# Side-chain changes in a nanobody directed at a DUF1540 protein

A phenylalanine, the second of two in a row, was the most distinctive residue of the loop-built site examined on a bacterial DUF1540 domain-containing protein. The binder was a nanobody (VHH).

Target sequence: MNDMPPVIRCDATTCFFNRNNNCHAPAINVGGPHPECDTFTTESRHIGRREGSMVGACHVRDCRWNKDLLCSAQGIHVSPHSNHADCTTFEKV

Starting nanobody: QVQLQESGGGLVQAGGSLRLSCAVSGITFSLYNMYWYRQAPGKQRELVAIIFSYGFTIYADSAKGRFTISRDNTKNTVYLQMDNLKPEDTAVYYCNANRRGNNYWGQGTQVTVSS

Modelled complex:
């Protein structure tokens, strides 16, 4: 799959871009070494575009799905973890 | 130590323009999403514009068509070009840097638009 995969679901409902468990940022990056969403923010206003979001780049190099800093999964789930949000589709190689 | 320093505010007549700058130090600027907010006296802070680390932008309805957010990663600076200013744009303007839920705020710069 050569296109950016969708963010299928985001359970980080405190995120600025979250609406009804969907991400509405234009895209997210997933930063490393831990699979954190770099776009997560906890401001109180929920704003974004109408479309769902996609994964732009992923810097988690030890993820099974990482191919040259791009995600090859068919889609990802994001869930809250402590004070941030993580890609839970991550699988360590 | 992280620092965000806004500048470029001031007094301007309605219909005029201002360019705000926010110089950032103490973070890897290119990885951060940058925000402009504003707050008028007695009102809640409101979003004006976002520029993502990867270059996409989002504007609040009140800013669309009049304001342009941009960034220069070589100067660690985010800008807000404000054109066709109206008295209702009078506020303290704040820049904000966010990544992974970590927020940093500037001290704000006053913009006053006279009729």
């Amino acid at each position: 799959m050569n296109d950016m995969p969708p963010v299928i679901r985001c359970d980080a409902t405190t995120c600025f871009f979250n609406r009804n468990n969907n991400c509405h940022a234009p895209a997210i990056n997933v930063g490393g070494p831990h699979p954190e969403c770099d776009t997560f923010t906890t401001e109180s206003r929920h704003i974004g575009r109408r479309e769902g979001s996609m994964v732009g780049a992923c810097h988690v190099r030890d993820c099974r799905w990482n191919k040259d800093l791009l995600c090859s999964a068919q889609g990802i789930h994001v869930s809250p973890h402590s004070n941030h949000a993580d890609c839970t589709t991550f699988e360590k190689v | 130590q992280v620092q965000l320093q806004e500048s470029g505010g001031g007094l301007v007549q309605a219909g005029g323009s201002l360019r705000l700058s926010c110089a950032v130090s103490g973070i890897t600027f290119s990885l951060y999403n940058m925000y402009w907010y504003r707050q008028a006296p007695g009102k809640q802070r409101e979003l004006v514009a976002i520029i993502f680390s990867y270059g996409f932008t989002i504007y609040a309805d009140s800013a669309k068509g009049r304001f342009t957010i941009s960034r220069d990663n070589t100067k660690n600076t985010v800008y807000l070009q404000m054109d066709n200013l109206k008295p209702e744009d009078t506020a303290v303007y704040y820049c904000n840097a966010n990544r992974r839920g970590n927020n940093y705020w500037g001290q704000g710069t006053q913009v006053t638009v006279s009729s």

Structures and binding effects were all computed, not measured, with a model scoring each interface. Residues were numbered sequentially along each chain, without an antibody numbering scheme. Each step mutated the template, meaning the best nanobody so far, and was compared with it. The starting nanobody could not be placed on the target with confidence.

## CDR3 and CDR2

Step 1, Arg99→Glu in CDR3, gave a predicted loss. The mutation reversed a positive charge, but neither version had a dependable pose, so the loss could not be traced to a contact.

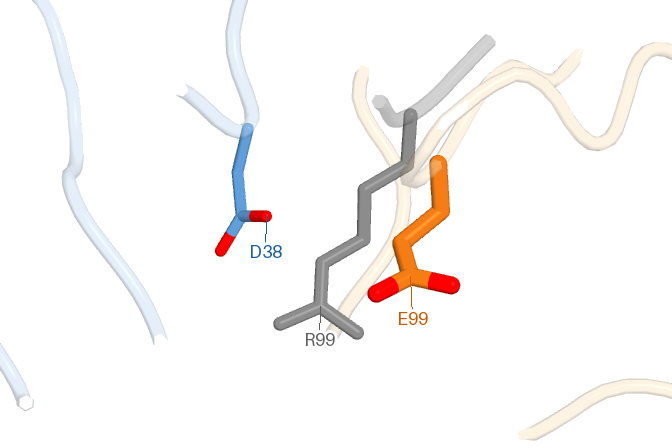
Arg99→Glu with target Asp38; in the close-ups, the old side chain is gray, the new one orange and target residues blue. Only one of the repeated predictions is pictured each time, with dashes for its possible hydrogen bonds; the discussion ignores those that don't recur across predictions.

In step 2, Arg100→Tyr scored below the template. An aromatic ring replaced the neighboring CDR3 charge, and the nanobody's position remained uncertain.

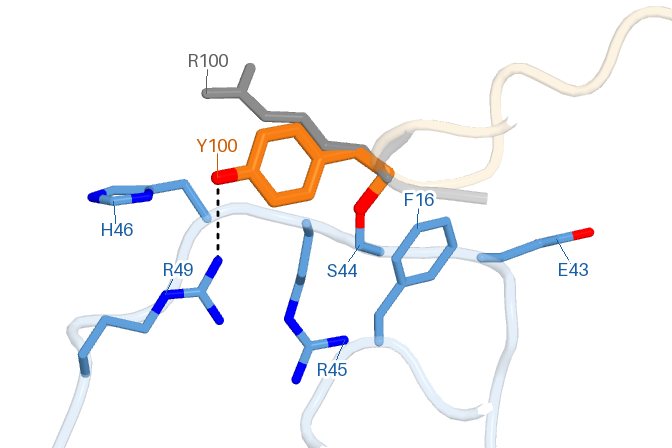
Arg100→Tyr with target Phe16, Glu43, Arg45 and Arg49, the old binder overlaid on the new pose.

Step 3 tested Ile50→Phe in CDR2, which was computed to be unfavorable. The larger hydrophobic side chain produced no reliable binding mode from which to read a cause.

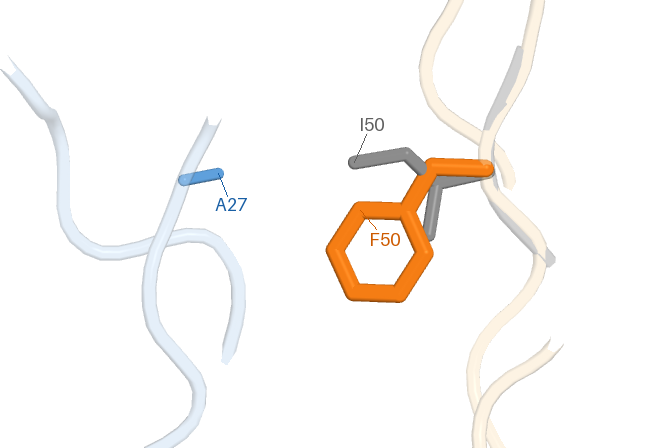
Ile50→Phe with target Ala27, the old binder overlaid on the new pose.

The pair in step 4, Phe52→Leu + Asn103→Asp, was inferior by the score. It removed a ring from CDR2 and added a negative charge to CDR3. The pose stayed unresolved, and the two effects could not be separated.

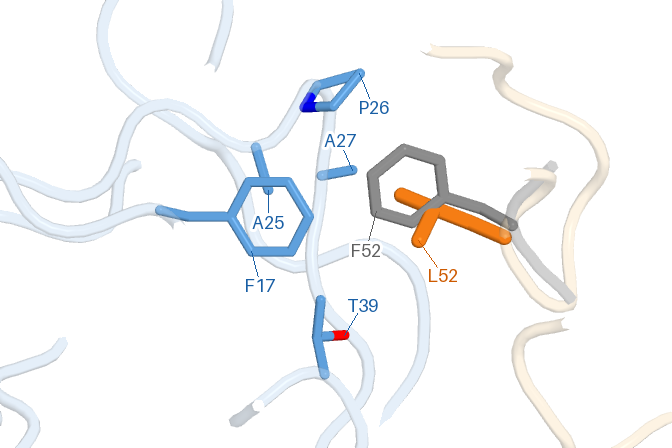
Phe52→Leu with target Phe17, Ala25, Pro26, Ala27 and Thr39.

Step 5 introduced Phe52→Ile alone, and the variant was expected to be a weaker binder. A branched aliphatic side chain evidently did not substitute for the ring, though no trustworthy contacts showed why.

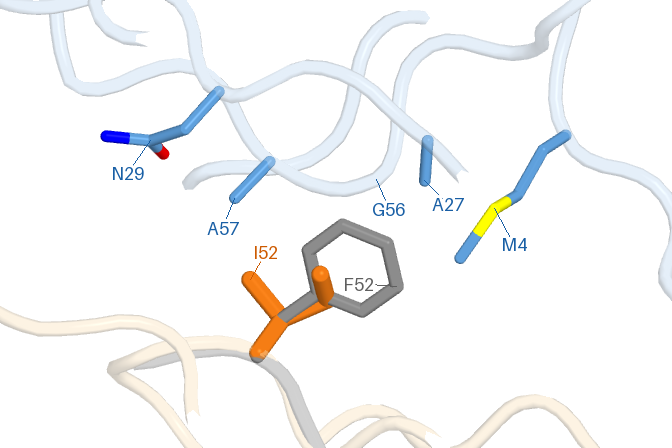
Phe52→Ile with target Met4, Ala27 and Asn29, the old binder overlaid on the new pose.

## Position 54 in CDR2

Tyr54→Glu, in step 6, scored below the template. With a carboxylate in place of the aromatic ring, the complex was still poorly defined. The starting sequence remained the template.

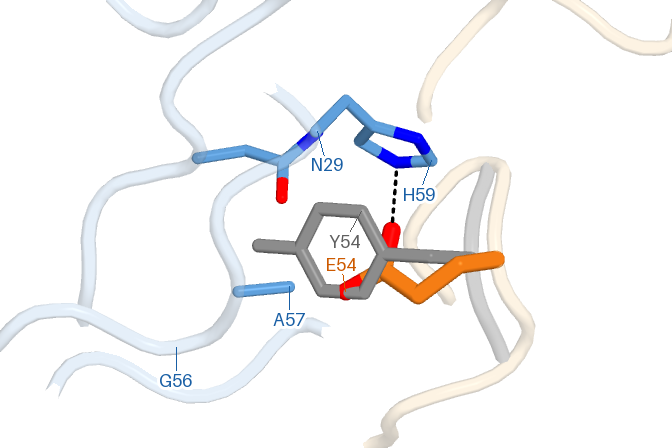
Tyr54→Glu with target Asn29, Gly56, Ala57 and His59, the old binder overlaid on the new pose.

Step 7, Tyr54→Gln, gave a predicted gain. The nanobody now adopted a credible pose, in which Gln54 lay against target Ala27 and formed hydrogen bonds with target Asn29 and the backbone of Ile28.

Glutamine resembles glutamate in size and shape, but its neutral amide can both donate and accept hydrogen bonds, whereas a carboxylate only accepts them. This spot therefore appeared to suit a flexible amide better than either a charged acid or a bulky ring. The Gln54 variant became the template.

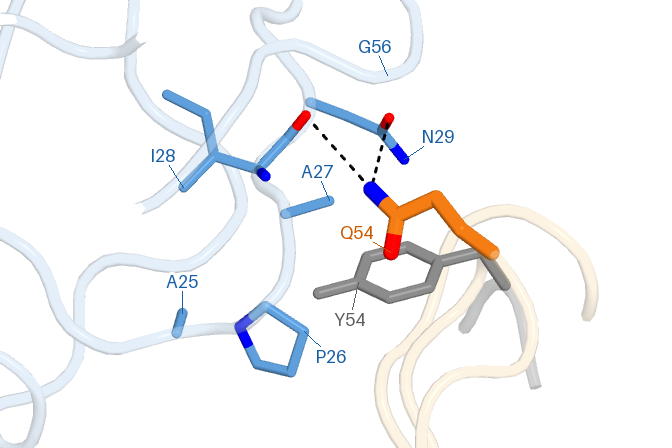
Tyr54→Gln with target Ala27, Ile28 and Asn29.

## The target's phenylalanine pair and acidic residues

In step 8, Leu31→Trp + Ile50→Ser produced a large predicted loss. In the template, Leu31 of CDR1 had rested on target His59, and Ile50 on target Phe17. The variant no longer had a well-defined pose. Tryptophan may have crowded the first contact, or serine may have left the phenylalanine without a nonpolar partner, but the paired test could not distinguish these possibilities.

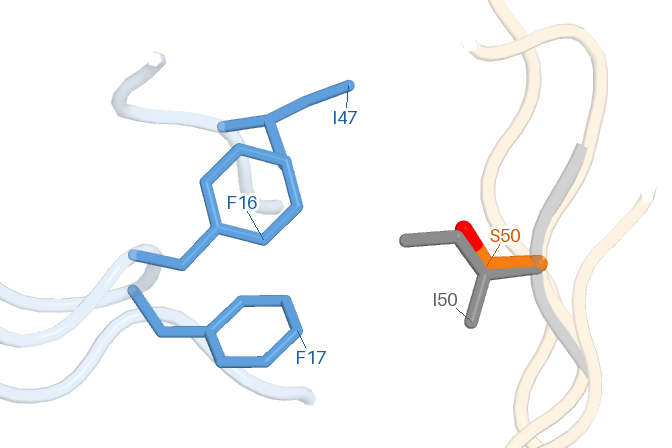
Ile50→Ser with target Phe16, Phe17 and Ile47, the variant overlaid on the earlier pose.

Step 9, Arg99→Ala + Arg100→Leu, was computed to be unfavorable. Both arginines had packed against target Asp38 and formed salt bridges with it. Arg100 had also touched target Gly31 and Glu36, hydrogen-bonded to the backbone of Gly32, and paired its own backbone with that of Asp38.

With both charges removed, the pose became uncertain. The result suggested that this acidic stretch called for positive partners, consistent with the earlier losses from glutamate at position 99 and tyrosine at position 100.

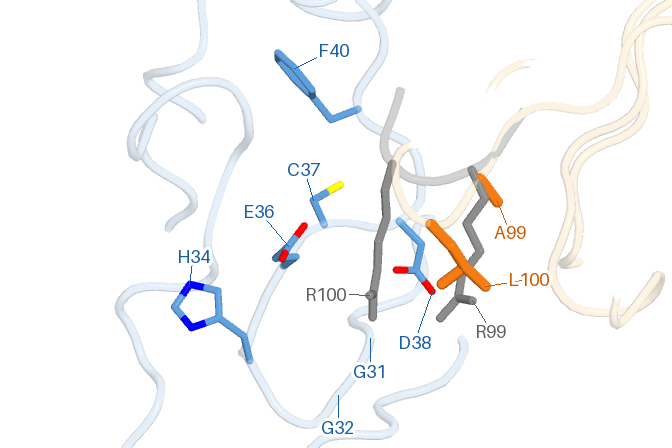
Arg99→Ala + Arg100→Leu with target Gly31, Gly32, Glu36 and Asp38, the variant overlaid on the earlier pose.

For step 10, Arg100→Lys + Asn103→Lys was superior by the score. Lys100 gave up the arginine's contacts with target Gly31 and Gly32, but kept the packing on Glu36 and Asp38, along with the salt bridge and backbone pairing to Asp38. Asn103 had only grazed target Thr41 and Glu43, whereas Lys103 formed a salt bridge with Glu43 and a hydrogen bond to the backbone of Thr42. Binder Tyr37 also gained a hydrogen bond to target Glu43.

The pair thus preserved one positive charge and placed another beside an acid, a plausible basis for the gain. Neither lysine was tested alone, and both were carried forward.

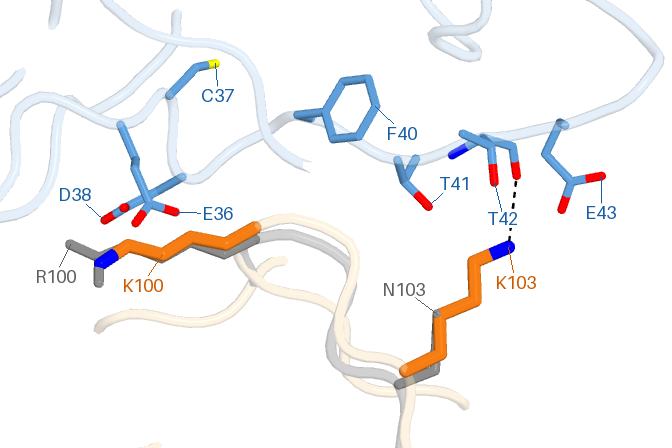
Arg100→Lys + Asn103→Lys with target Glu36, Asp38, Thr42 and Glu43.

## Aromatic side chains of CDR1 and CDR2

Step 11 applied Tyr35→Gln in CDR1, and the variant scored far below the template. The tyrosine had packed against target Phe16, and after its replacement the nanobody could no longer be placed reliably. An amide was probably a poor substitute for a broad ring beside the target's phenylalanines.

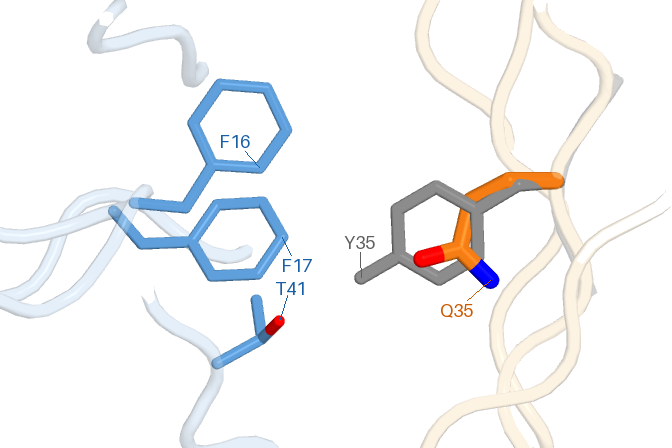
Tyr35→Gln with target Phe16, Phe17 and Thr41.

Phe52→Trp, in step 12, was expected to give a much weaker binder. Phe52 had sat among target Phe17, Ala25, Pro26 and Thr39, whereas the tryptophan variant lacked a credible pose. Since isoleucine, and leucine as part of a pair, had also scored lower here, the site seemed to select for shape as well as hydrophobicity. A phenyl ring apparently fitted where neither an aliphatic chain nor the larger indole did.

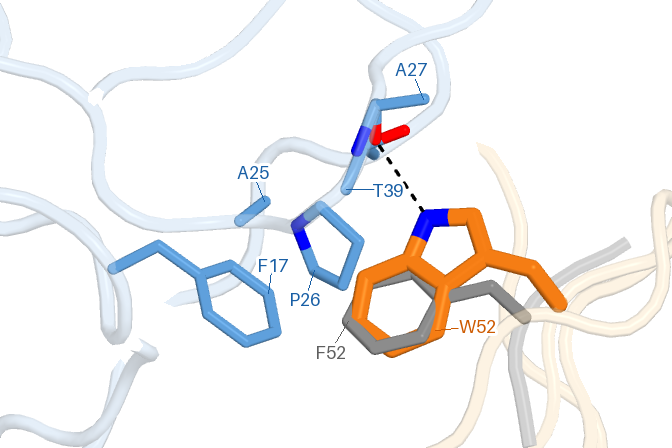
Phe52→Trp with target Phe17, Ala25, Pro26, Ala27 and Thr39.

In step 13, Phe56→Ser left the score essentially unchanged. Phe56 had covered target Pro26 and Ala27, while serine retained only the proline contact, and binder Ile58 newly packed on target Phe17. This ring appeared more dispensable than the one at position 52, perhaps because the neighboring packing adjusted. The template kept Phe56.

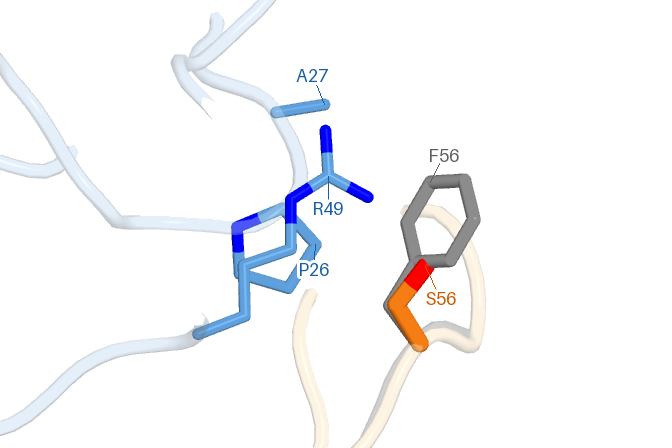
Phe56→Ser with target Pro26, Ala27 and Arg49.

## The CDR2 flank, CDR3 and CDR1

Step 14, Ile58→Tyr + Gly101→Asp, gave a large predicted gain. In CDR2, Ile58 had contacted target Pro26, Ile47 and Gly48, while Tyr58 lay against Ile47 and Arg49. In CDR3, Gly101 had offered only a backbone hydrogen bond with target Phe40. Asp101 kept that bond, packed against target Phe40, Thr41 and Thr42, and hydrogen-bonded to both threonines, including the backbone of Thr42.

A tyrosine ring can lie along an arginine side chain, and a short carboxylate readily accepts hydrogen bonds from hydroxyls and backbone amides, so either mutation could have contributed. The gain came despite the loss of Tyr35's packing on target Phe16 and of the bonds from Tyr37 and Lys103 to target Glu43. Both mutations entered the template.

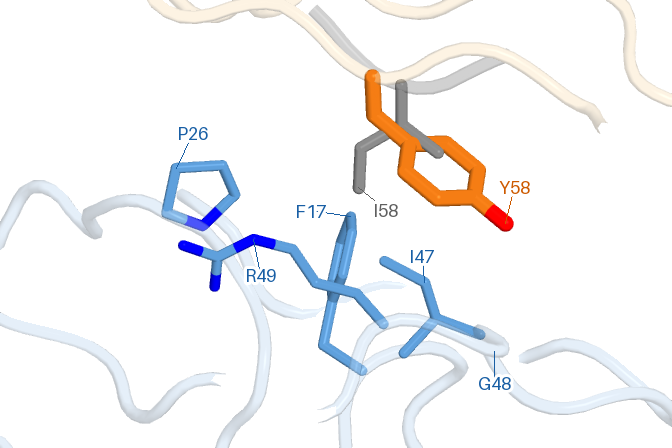
Ile58→Tyr with target Pro26, Ile47, Gly48 and Arg49.

Step 15, Tyr35→Ile, was inferior by the score. In this template Tyr35 only brushed target Phe17 and Thr41, and isoleucine made no persistent target contact. Binder Tyr37 regained its hydrogen bond to target Glu43 and packed against it, and Ile50 reached target Phe16, but Asp101 lost its hydrogen bond to target Thr41. Taken with the glutamine result, this suggested that the ring at position 35 helped position the surrounding interface even when its own contacts were slight.

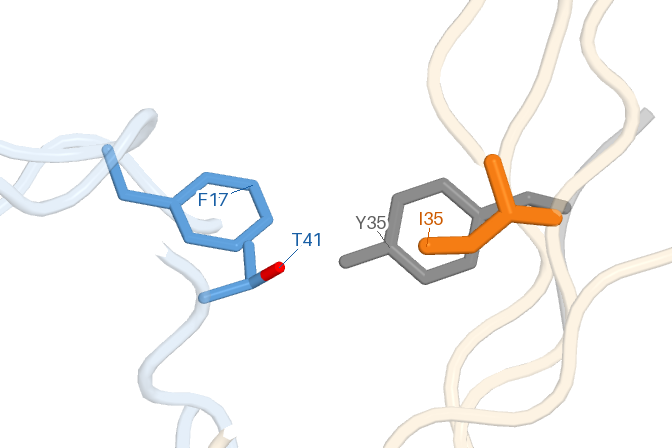
Tyr35→Ile with target Phe17 and Thr41.

In step 16, Thr57→Asp in CDR2 was computed to be about neutral. Both side chains made only glancing contact with target Pro26, so the added charge presumably had little to interact with. The template kept Thr57.

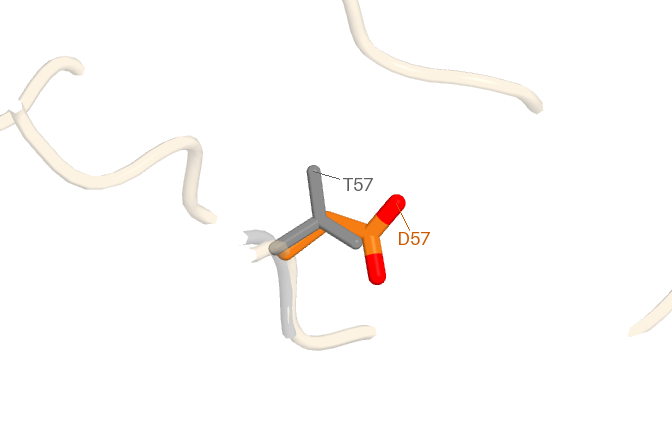
Thr57→Asp, with no target residue close enough to be drawn.

## The complete interface

The best design was the template from step 14, carrying Tyr54→Gln + Ile58→Tyr + Arg100→Lys + Gly101→Asp + Asn103→Lys. It scored far above the starting nanobody, and its interface was predicted with moderate confidence.

Final nanobody: QVQLQESGGGLVQAGGSLRLSCAVSGITFSLYNMYWYRQAPGKQRELVAIIFSQGFTYYADSAKGRFTISRDNTKNTVYLQMDNLKPEDTAVYYCNANRKDNKYWGQGTQVTVSS

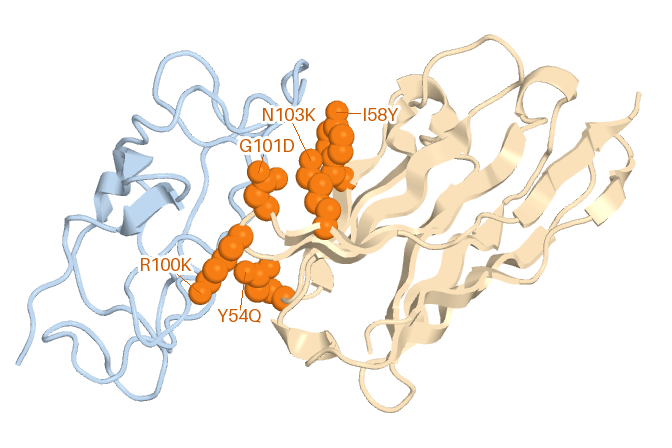
The whole final complex, with the target pale blue, the binder pale orange and side chains that differ from the start shown as orange spheres.

The predictions favored closely fitted nonpolar packing on the target's phenylalanine pair. Binder Ile50 and Phe52 met target Phe17, with Phe52 extending to Ala25, Pro26 and Thr39, while framework Leu47 covered target Phe16. Beside this patch, they favored a neutral amide at binder position 54 for target Ile28 and Asn29, the latter also hydrogen-bonded by binder Ser53. Tyr58 supplied a ring against target Ile47 and Arg49.

In CDR3, the predictions favored charges matched to their local partners. Arg99 and Lys100 formed salt bridges with target Asp38, and Lys100 also with Glu36. Asp101 engaged the target's Phe40–Thr42 segment, supported by hydrogen bonds from binder Asn98 to Thr41 and from Lys103 to the Thr42 backbone. Framework Gln44 added a hydrogen bond to target Arg45. The evidence for positions 58 and 101, and for the two lysines, came from paired mutations.

Positions 56 and 57 tolerated the polar replacements tried. The predictions argued against replacing Tyr35, changing the size or shape of Phe52, substituting phenylalanine or serine for Ile50 (the latter tested only in a pair), placing an acid at position 54, and removing the positive charges that faced target Asp38.